# Side-chain changes in a nanobody designed against a translation elongation factor-like protein

The target is a translation elongation factor-like protein from Anaerolineaceae, possibly a single domain of it. The site consists mostly of loops, with adjoining strand residues, and mixes hydrophobic patches with polar and acidic side chains.

Target sequence: MEGKKVGEVVHYYDRISVAVIDVRGALKIGDTVHFLGHGSDFQQSISSMQIENEPILQANLGDMIALKTIKPVKRGTTLYVITD

Starting nanobody sequence: QVQLVESGGGLVQAGGSLRLSCAASGFTLSKSVMHWYRQAPGKEREWVAAIYWKTGSTHYADSVKGRFTISRDNAKNTVYLQMNSLKPEDTAVYYCNVEPPNERYPFLNYWGQGTQVTVSS

All complexes described here are models, and the outcomes are predicted from them rather than measured. Numbering is sequential along each chain and follows no antibody scheme. Each variant is made from, and compared with, the best design so far, called the incumbent.

In the starting model, the binder's CDR3 lies across target S48–Q50 and N53–P55 and reaches V18 and A66–K68. CDR1 meets target E54, P55 and L57, CDR2 meets target K28 and L57, and framework W47 rests on target I29 and G30. All changes are in the binder.

1. F107W enlarges a CDR3 phenylalanine that sits against target V18, S48, M49, Q50, A66, L67 and K68. The variant ranks worse than the starting design. No reliable binding arrangement emerges, and the indole may be too large for this patch.

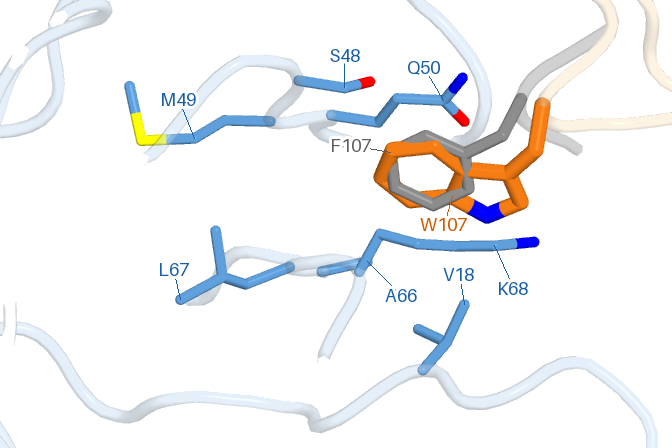
F107W beside target V18, S48–Q50 and A66–K68, with the old side chain gray, the new one orange and target residues blue. Here and below, any dashes link polar atoms that lie close in one sampled model; only those that persist from model to model count as bonds in the text.

2. F107Y adds a hydroxyl to the same ring on the same patch. The calculation disfavors it. The binder's placement becomes uncertain, perhaps because the hydroxyl lacks room or a hydrogen-bond partner.

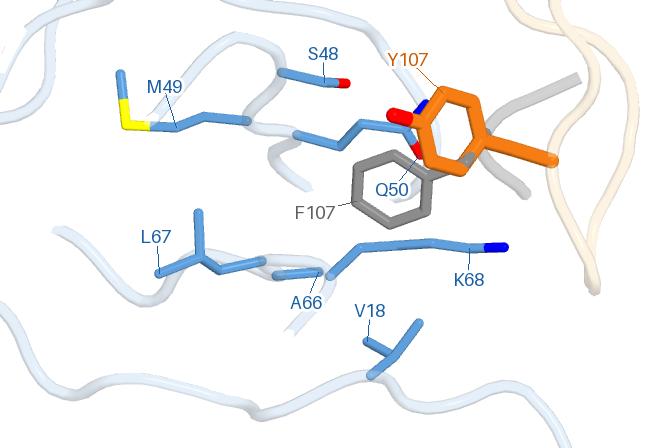
F107Y laid onto the earlier design's pose, with target V18, S48–Q50 and A66–K68.

3. S32R+F107Y combines that tyrosine with a change in CDR1, where S32 only grazes target P55. The pair is expected to hurt. The model is again unreliable, so arginine does not appear to rescue the tyrosine, though its own effect is not isolated.

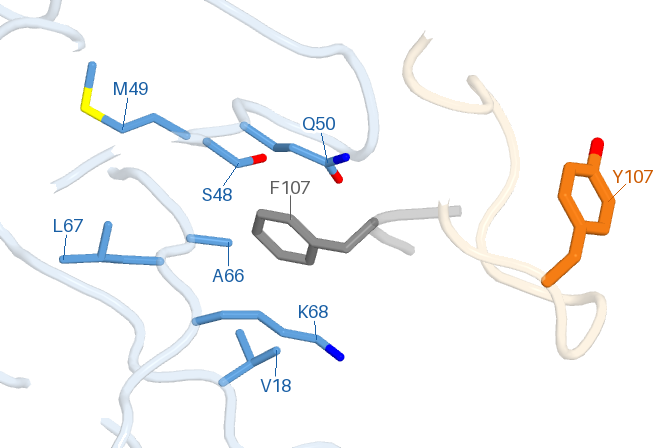
F107Y in this variant, laid onto the earlier design's pose, with target V18, S48–Q50 and A66–K68.

4. E103R reverses the charge of a CDR3 residue in marginal contact with target N53. The variant ranks better and becomes the incumbent. Arginine touches N53 just as lightly, so contacts do not explain the gain. A positive charge may better suit a target loop carrying E52 and E54.

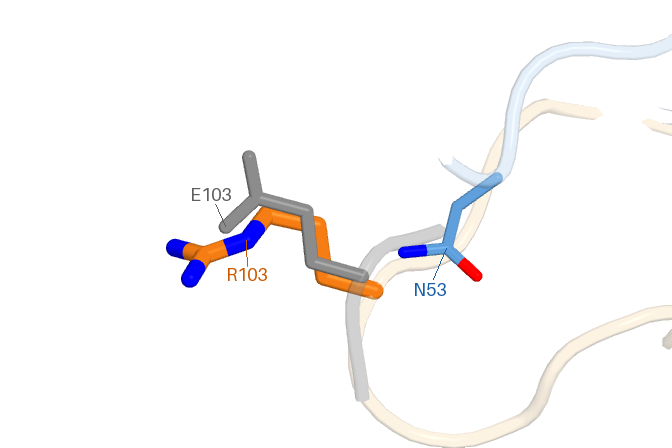
E103R beside target N53.

5. F107S removes the aromatic ring from the patch around target V18 and A66. The modelled interaction gets much weaker, and no dependable complex results. Together with the tryptophan and tyrosine variants, this suggests that the patch prefers a nonpolar ring of phenylalanine's size.

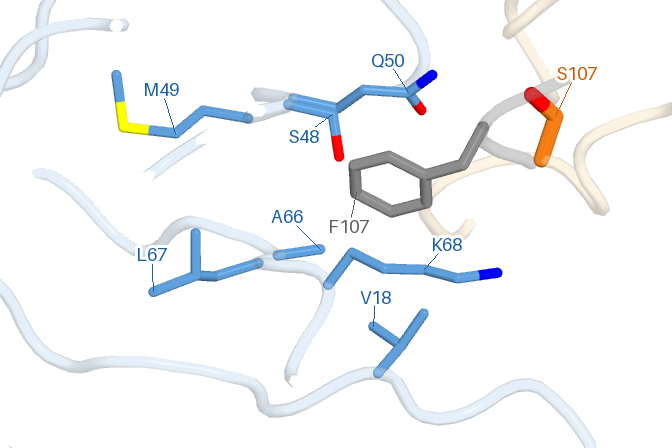
F107S with target V18, S48–Q50 and A66–K68.

6. E99V+R103G changes CDR3 residue E99, which hydrogen-bonds to target S48 and Q50 and lies against P55, and removes the arginine near target N53. The pair is strongly disfavored. Its new contacts cannot be assigned reliably. Lost hydrogen bonds, lost positive charge and a more flexible loop could each contribute.

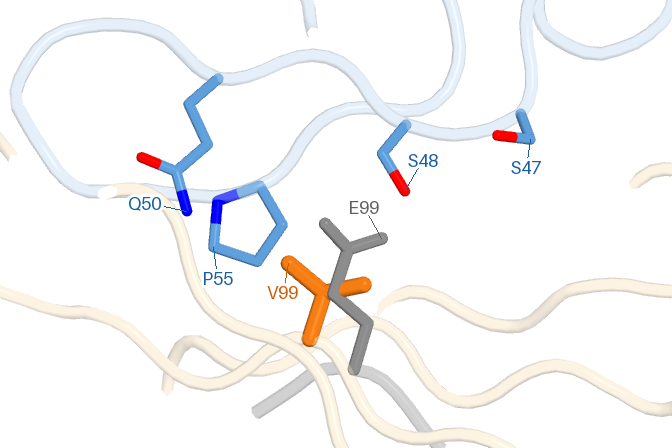
E99V with target S47, S48, Q50 and P55.

7. E99L replaces only the glutamate that bonds to target S48 and Q50. It is expected to reduce affinity sharply. The binder finds no well-defined position, plausibly because leucine offers similar bulk but cannot accept hydrogen bonds through its side chain.

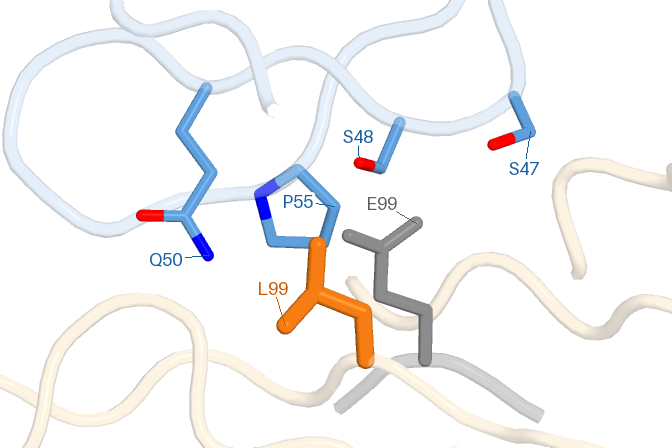
E99L with target S47, S48, Q50 and P55.

8. S57T adds a methyl group to a CDR2 serine that brushes target L57. The ranking is essentially unchanged, and serine stays. Threonine makes fuller contact with the leucine, but that packing appears to be worth little.

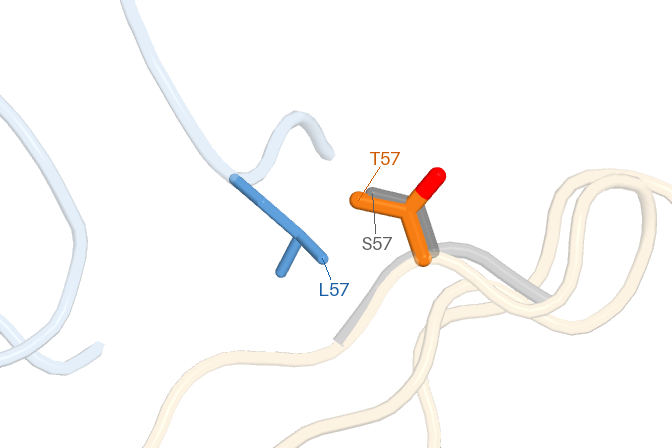
Binder S57T beside target L57.

9. P101L+P106H replaces two CDR3 prolines: P101 rests on target E54 and P55, while P106 skims target I16, Q50 and N53. The variant ranks far worse. Its binding geometry is unresolved. Either proline might help shape the loop, or either new side chain might fit poorly.

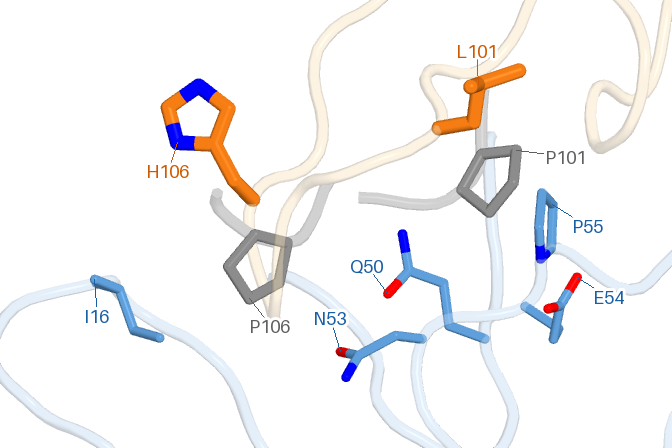
P101L+P106H with target I16, Q50 and N53–P55.

10. A50S+P101Y changes a CDR2 alanine lightly touching target I29 and L57, along with the proline on target E54 and P55. The calculation favors the pair, and both join R103 in the incumbent. Binder S50 now presses against target L57, and Y101 against target N53 and E54. Binder Y52 gains a hydrogen bond to target E54, and binder N102 and R103 make new backbone hydrogen bonds to target N53. Binder K31 loses its salt bridge to target E54, and binder Y37 loses its hydrogen bond and packing with target S47. A better fit around N53 may outweigh those losses, but neither change can be credited alone.

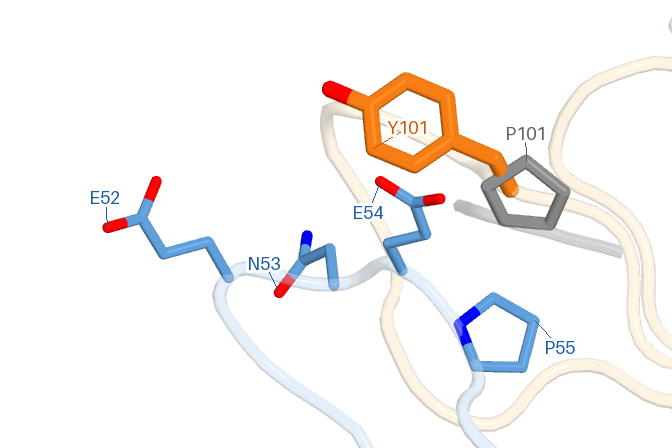
P101Y with target E52, N53, E54 and P55.

11. S50A+Y101A reverts the serine on target L57 and removes the ring lying on target N53 and E54. The modelled interaction weakens. Binder A50 is only loosely near target I29 and L57, and A101 retains contact with E54 alone. Binder Y37 regains target S47, and N102 returns to its earlier backbone-to-backbone bond with target N53. These recoveries apparently do not make up for the lost packing.

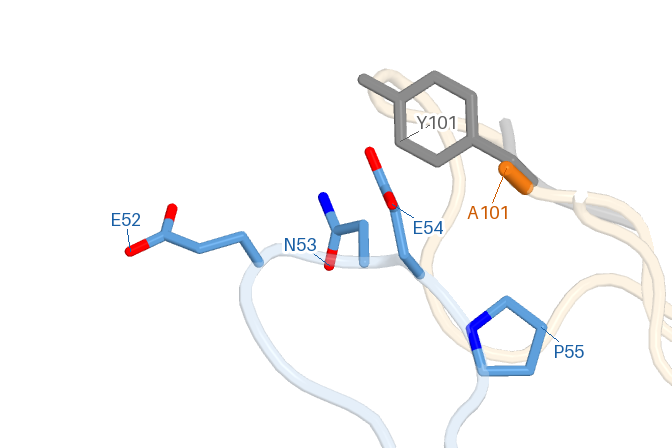
Y101A with target E52, N53, E54 and P55.

12. E99L is applied to the incumbent carrying S50 and Y101, where the glutamate hydrogen-bonds to target S48 and contacts P55. It is strongly disfavored. No trustworthy complex is obtained, consistent with a continuing need for a polar partner for S48.

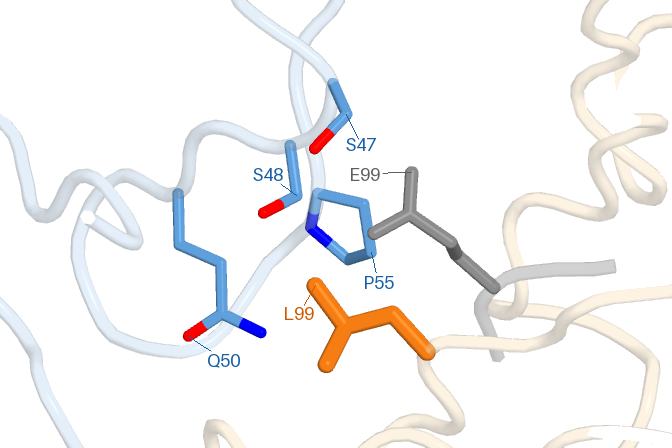
E99L near target S47, S48, Q50 and P55.

13. S50T adds a methyl branch to the serine lying against target L57. It is expected to hurt greatly. The model gives no clear placement. Since alanine and serine are both accommodated, the space may be too tight for a branched side chain.

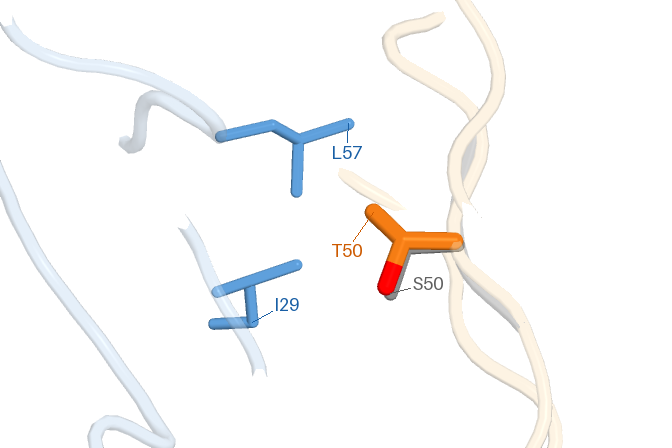
S50T laid onto the earlier design's pose, with target I29 and L57.

14. I51V+R103K shortens a CDR2 isoleucine at the fringe of target L57 and exchanges the arginine that has a backbone hydrogen bond to target N53. The variant ranks about level and is not adopted. Both contacts persist, which is reasonable given that lysine keeps the charge and a backbone bond needs no particular side chain.

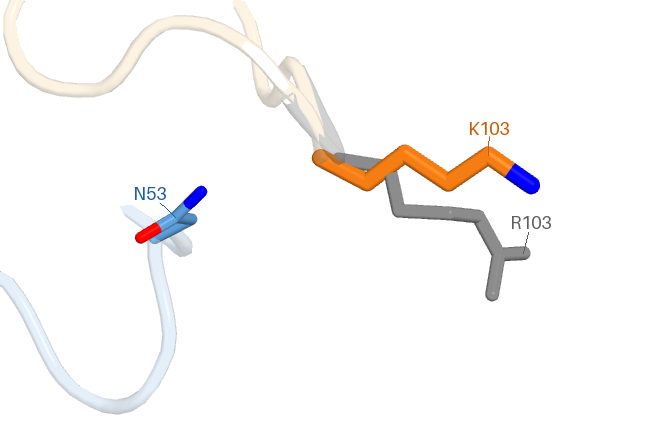
R103K beside target N53.

15. I51V alone trims the same isoleucine near target L57. The variant ranks worse. Valine keeps the faint contact, and binder E99 gains packing on target S48, so contacts do not account for the loss. Lysine may have offset a cost of valine in the preceding variant.

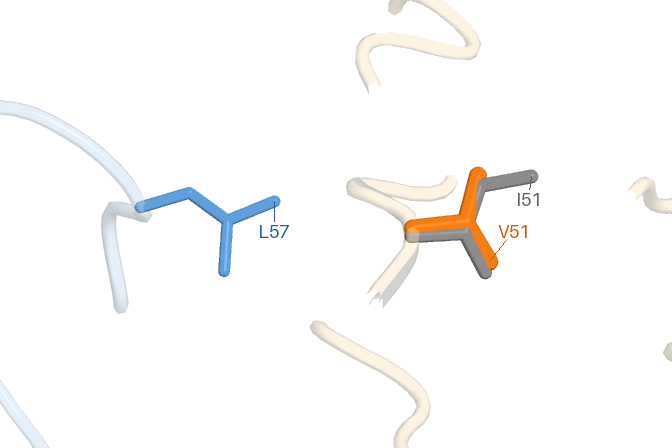
I51V beside target L57.

16. Y52N replaces a CDR2 tyrosine that hydrogen-bonds to target E54 and leans on L57. It is expected to enhance affinity greatly and is carried forward. Asparagine only grazes target P55 and L57. Binder P106 also loses packing on target N53, and F107 loses a backbone hydrogen bond to target Q50. These losses do not explain the gain. One possibility is that the bulky ring hindered the seating of neighboring residues.

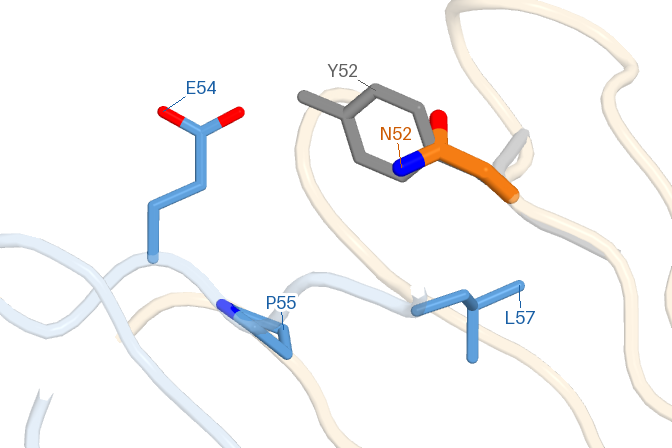
Y52N with target E54, P55 and L57.

17. S32A removes the hydroxyl from the CDR1 serine at the edge of target P55. The calculation shows no appreciable difference, and serine is retained. Alanine makes the same slight contact, suggesting that the hydroxyl contributes little.

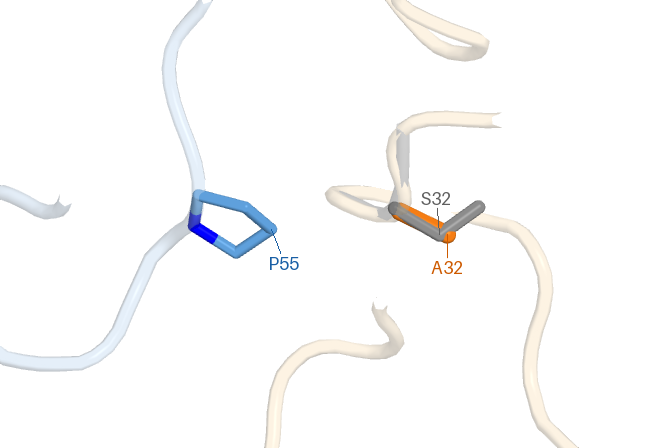
S32A beside target P55.

18. M34F changes a CDR1 methionine that has no persistent contact with the target. The modelled interaction gets stronger, and F34 enters the incumbent. It makes no lasting contact either. This position usually points into the nanobody core, so the ring may act indirectly by supporting CDR1.

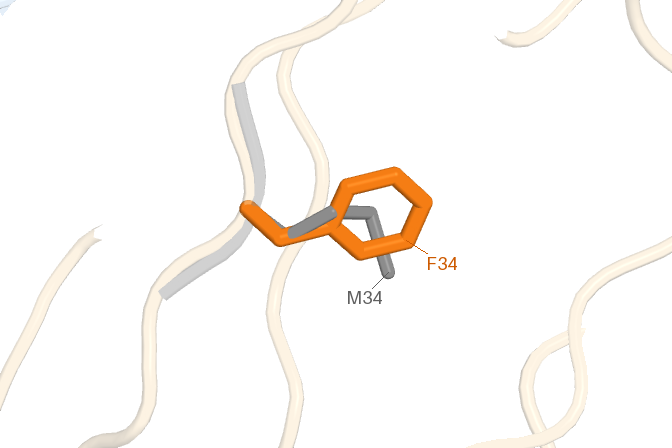
M34F, with no target residue close enough to be drawn.

19. E99L is made with N52 and F34 in place, the glutamate still bonding to target S48 and touching P55. The variant ranks far worse. Leucine keeps the P55 contact, but the S48 bond disappears, as do the backbone bonds from binder N102 and R103 to target N53. The glutamate may therefore both anchor CDR3 and position the residues that follow it.

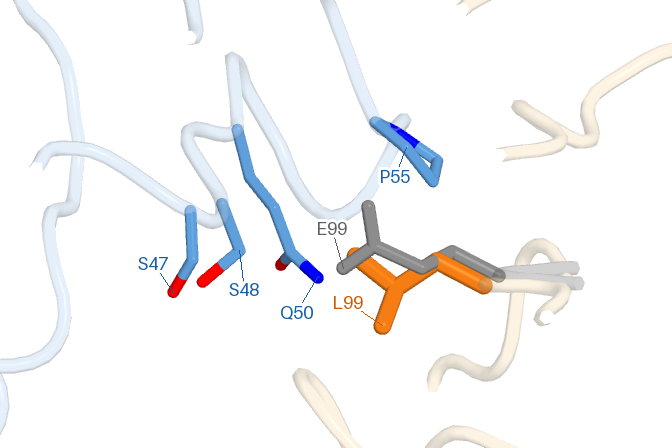
E99L alongside target S47, S48, Q50 and P55.

The best design overall is variant 18, which carries M34F+A50S+Y52N+P101Y+E103R. It ranks far better than the start, and its interface is predicted with confidence.

Final sequence: QVQLVESGGGLVQAGGSLRLSCAASGFTLSKSVFHWYRQAPGKEREWVASINWKTGSTHYADSVKGRFTISRDNAKNTVYLQMNSLKPEDTAVYYCNVEPYNRRYPFLNYWGQGTQVTVSS

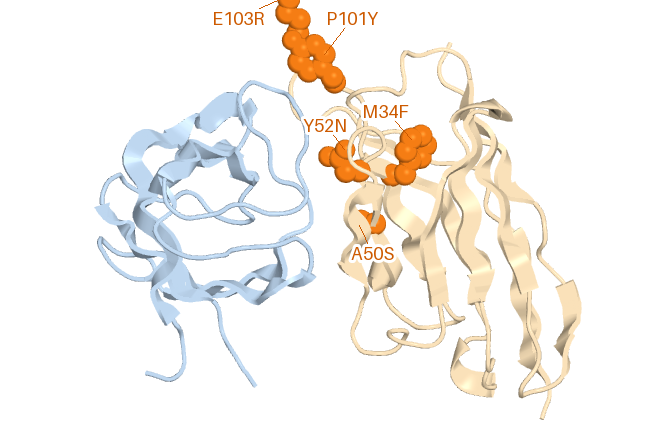
The whole final complex, with the target pale blue, the binder pale orange and side chains that differ from the start as orange spheres.

The predictions favor a binder anchored through CDR3, with phenylalanine at 107 on the patch around target V18 and A66–K68, and glutamate at 99 hydrogen-bonded to target S48. Along the target's acidic E52–E54 stretch, they favor a positive residue at 103, backbone bonds from 102 and 103 to target N53, and tyrosine at 101, tested only together with serine at 50. Near target L57, they prefer a small unbranched residue at 50 and asparagine over tyrosine at 52. Away from the contact surface, phenylalanine is preferred to methionine at 34.

Several unvaried binder residues complete the modelled interface: K31 against target E54, K54 in a salt bridge with that same glutamate, V33 on target P55 and L57, W47 on target I29 and G30, and H59 on target K28, I29, L57 and Q58.

The predictions argue against aliphatic residues at binder position 99, tryptophan, tyrosine or serine at 107, threonine at 50, I51V on its own, and the P101L+P106H pair.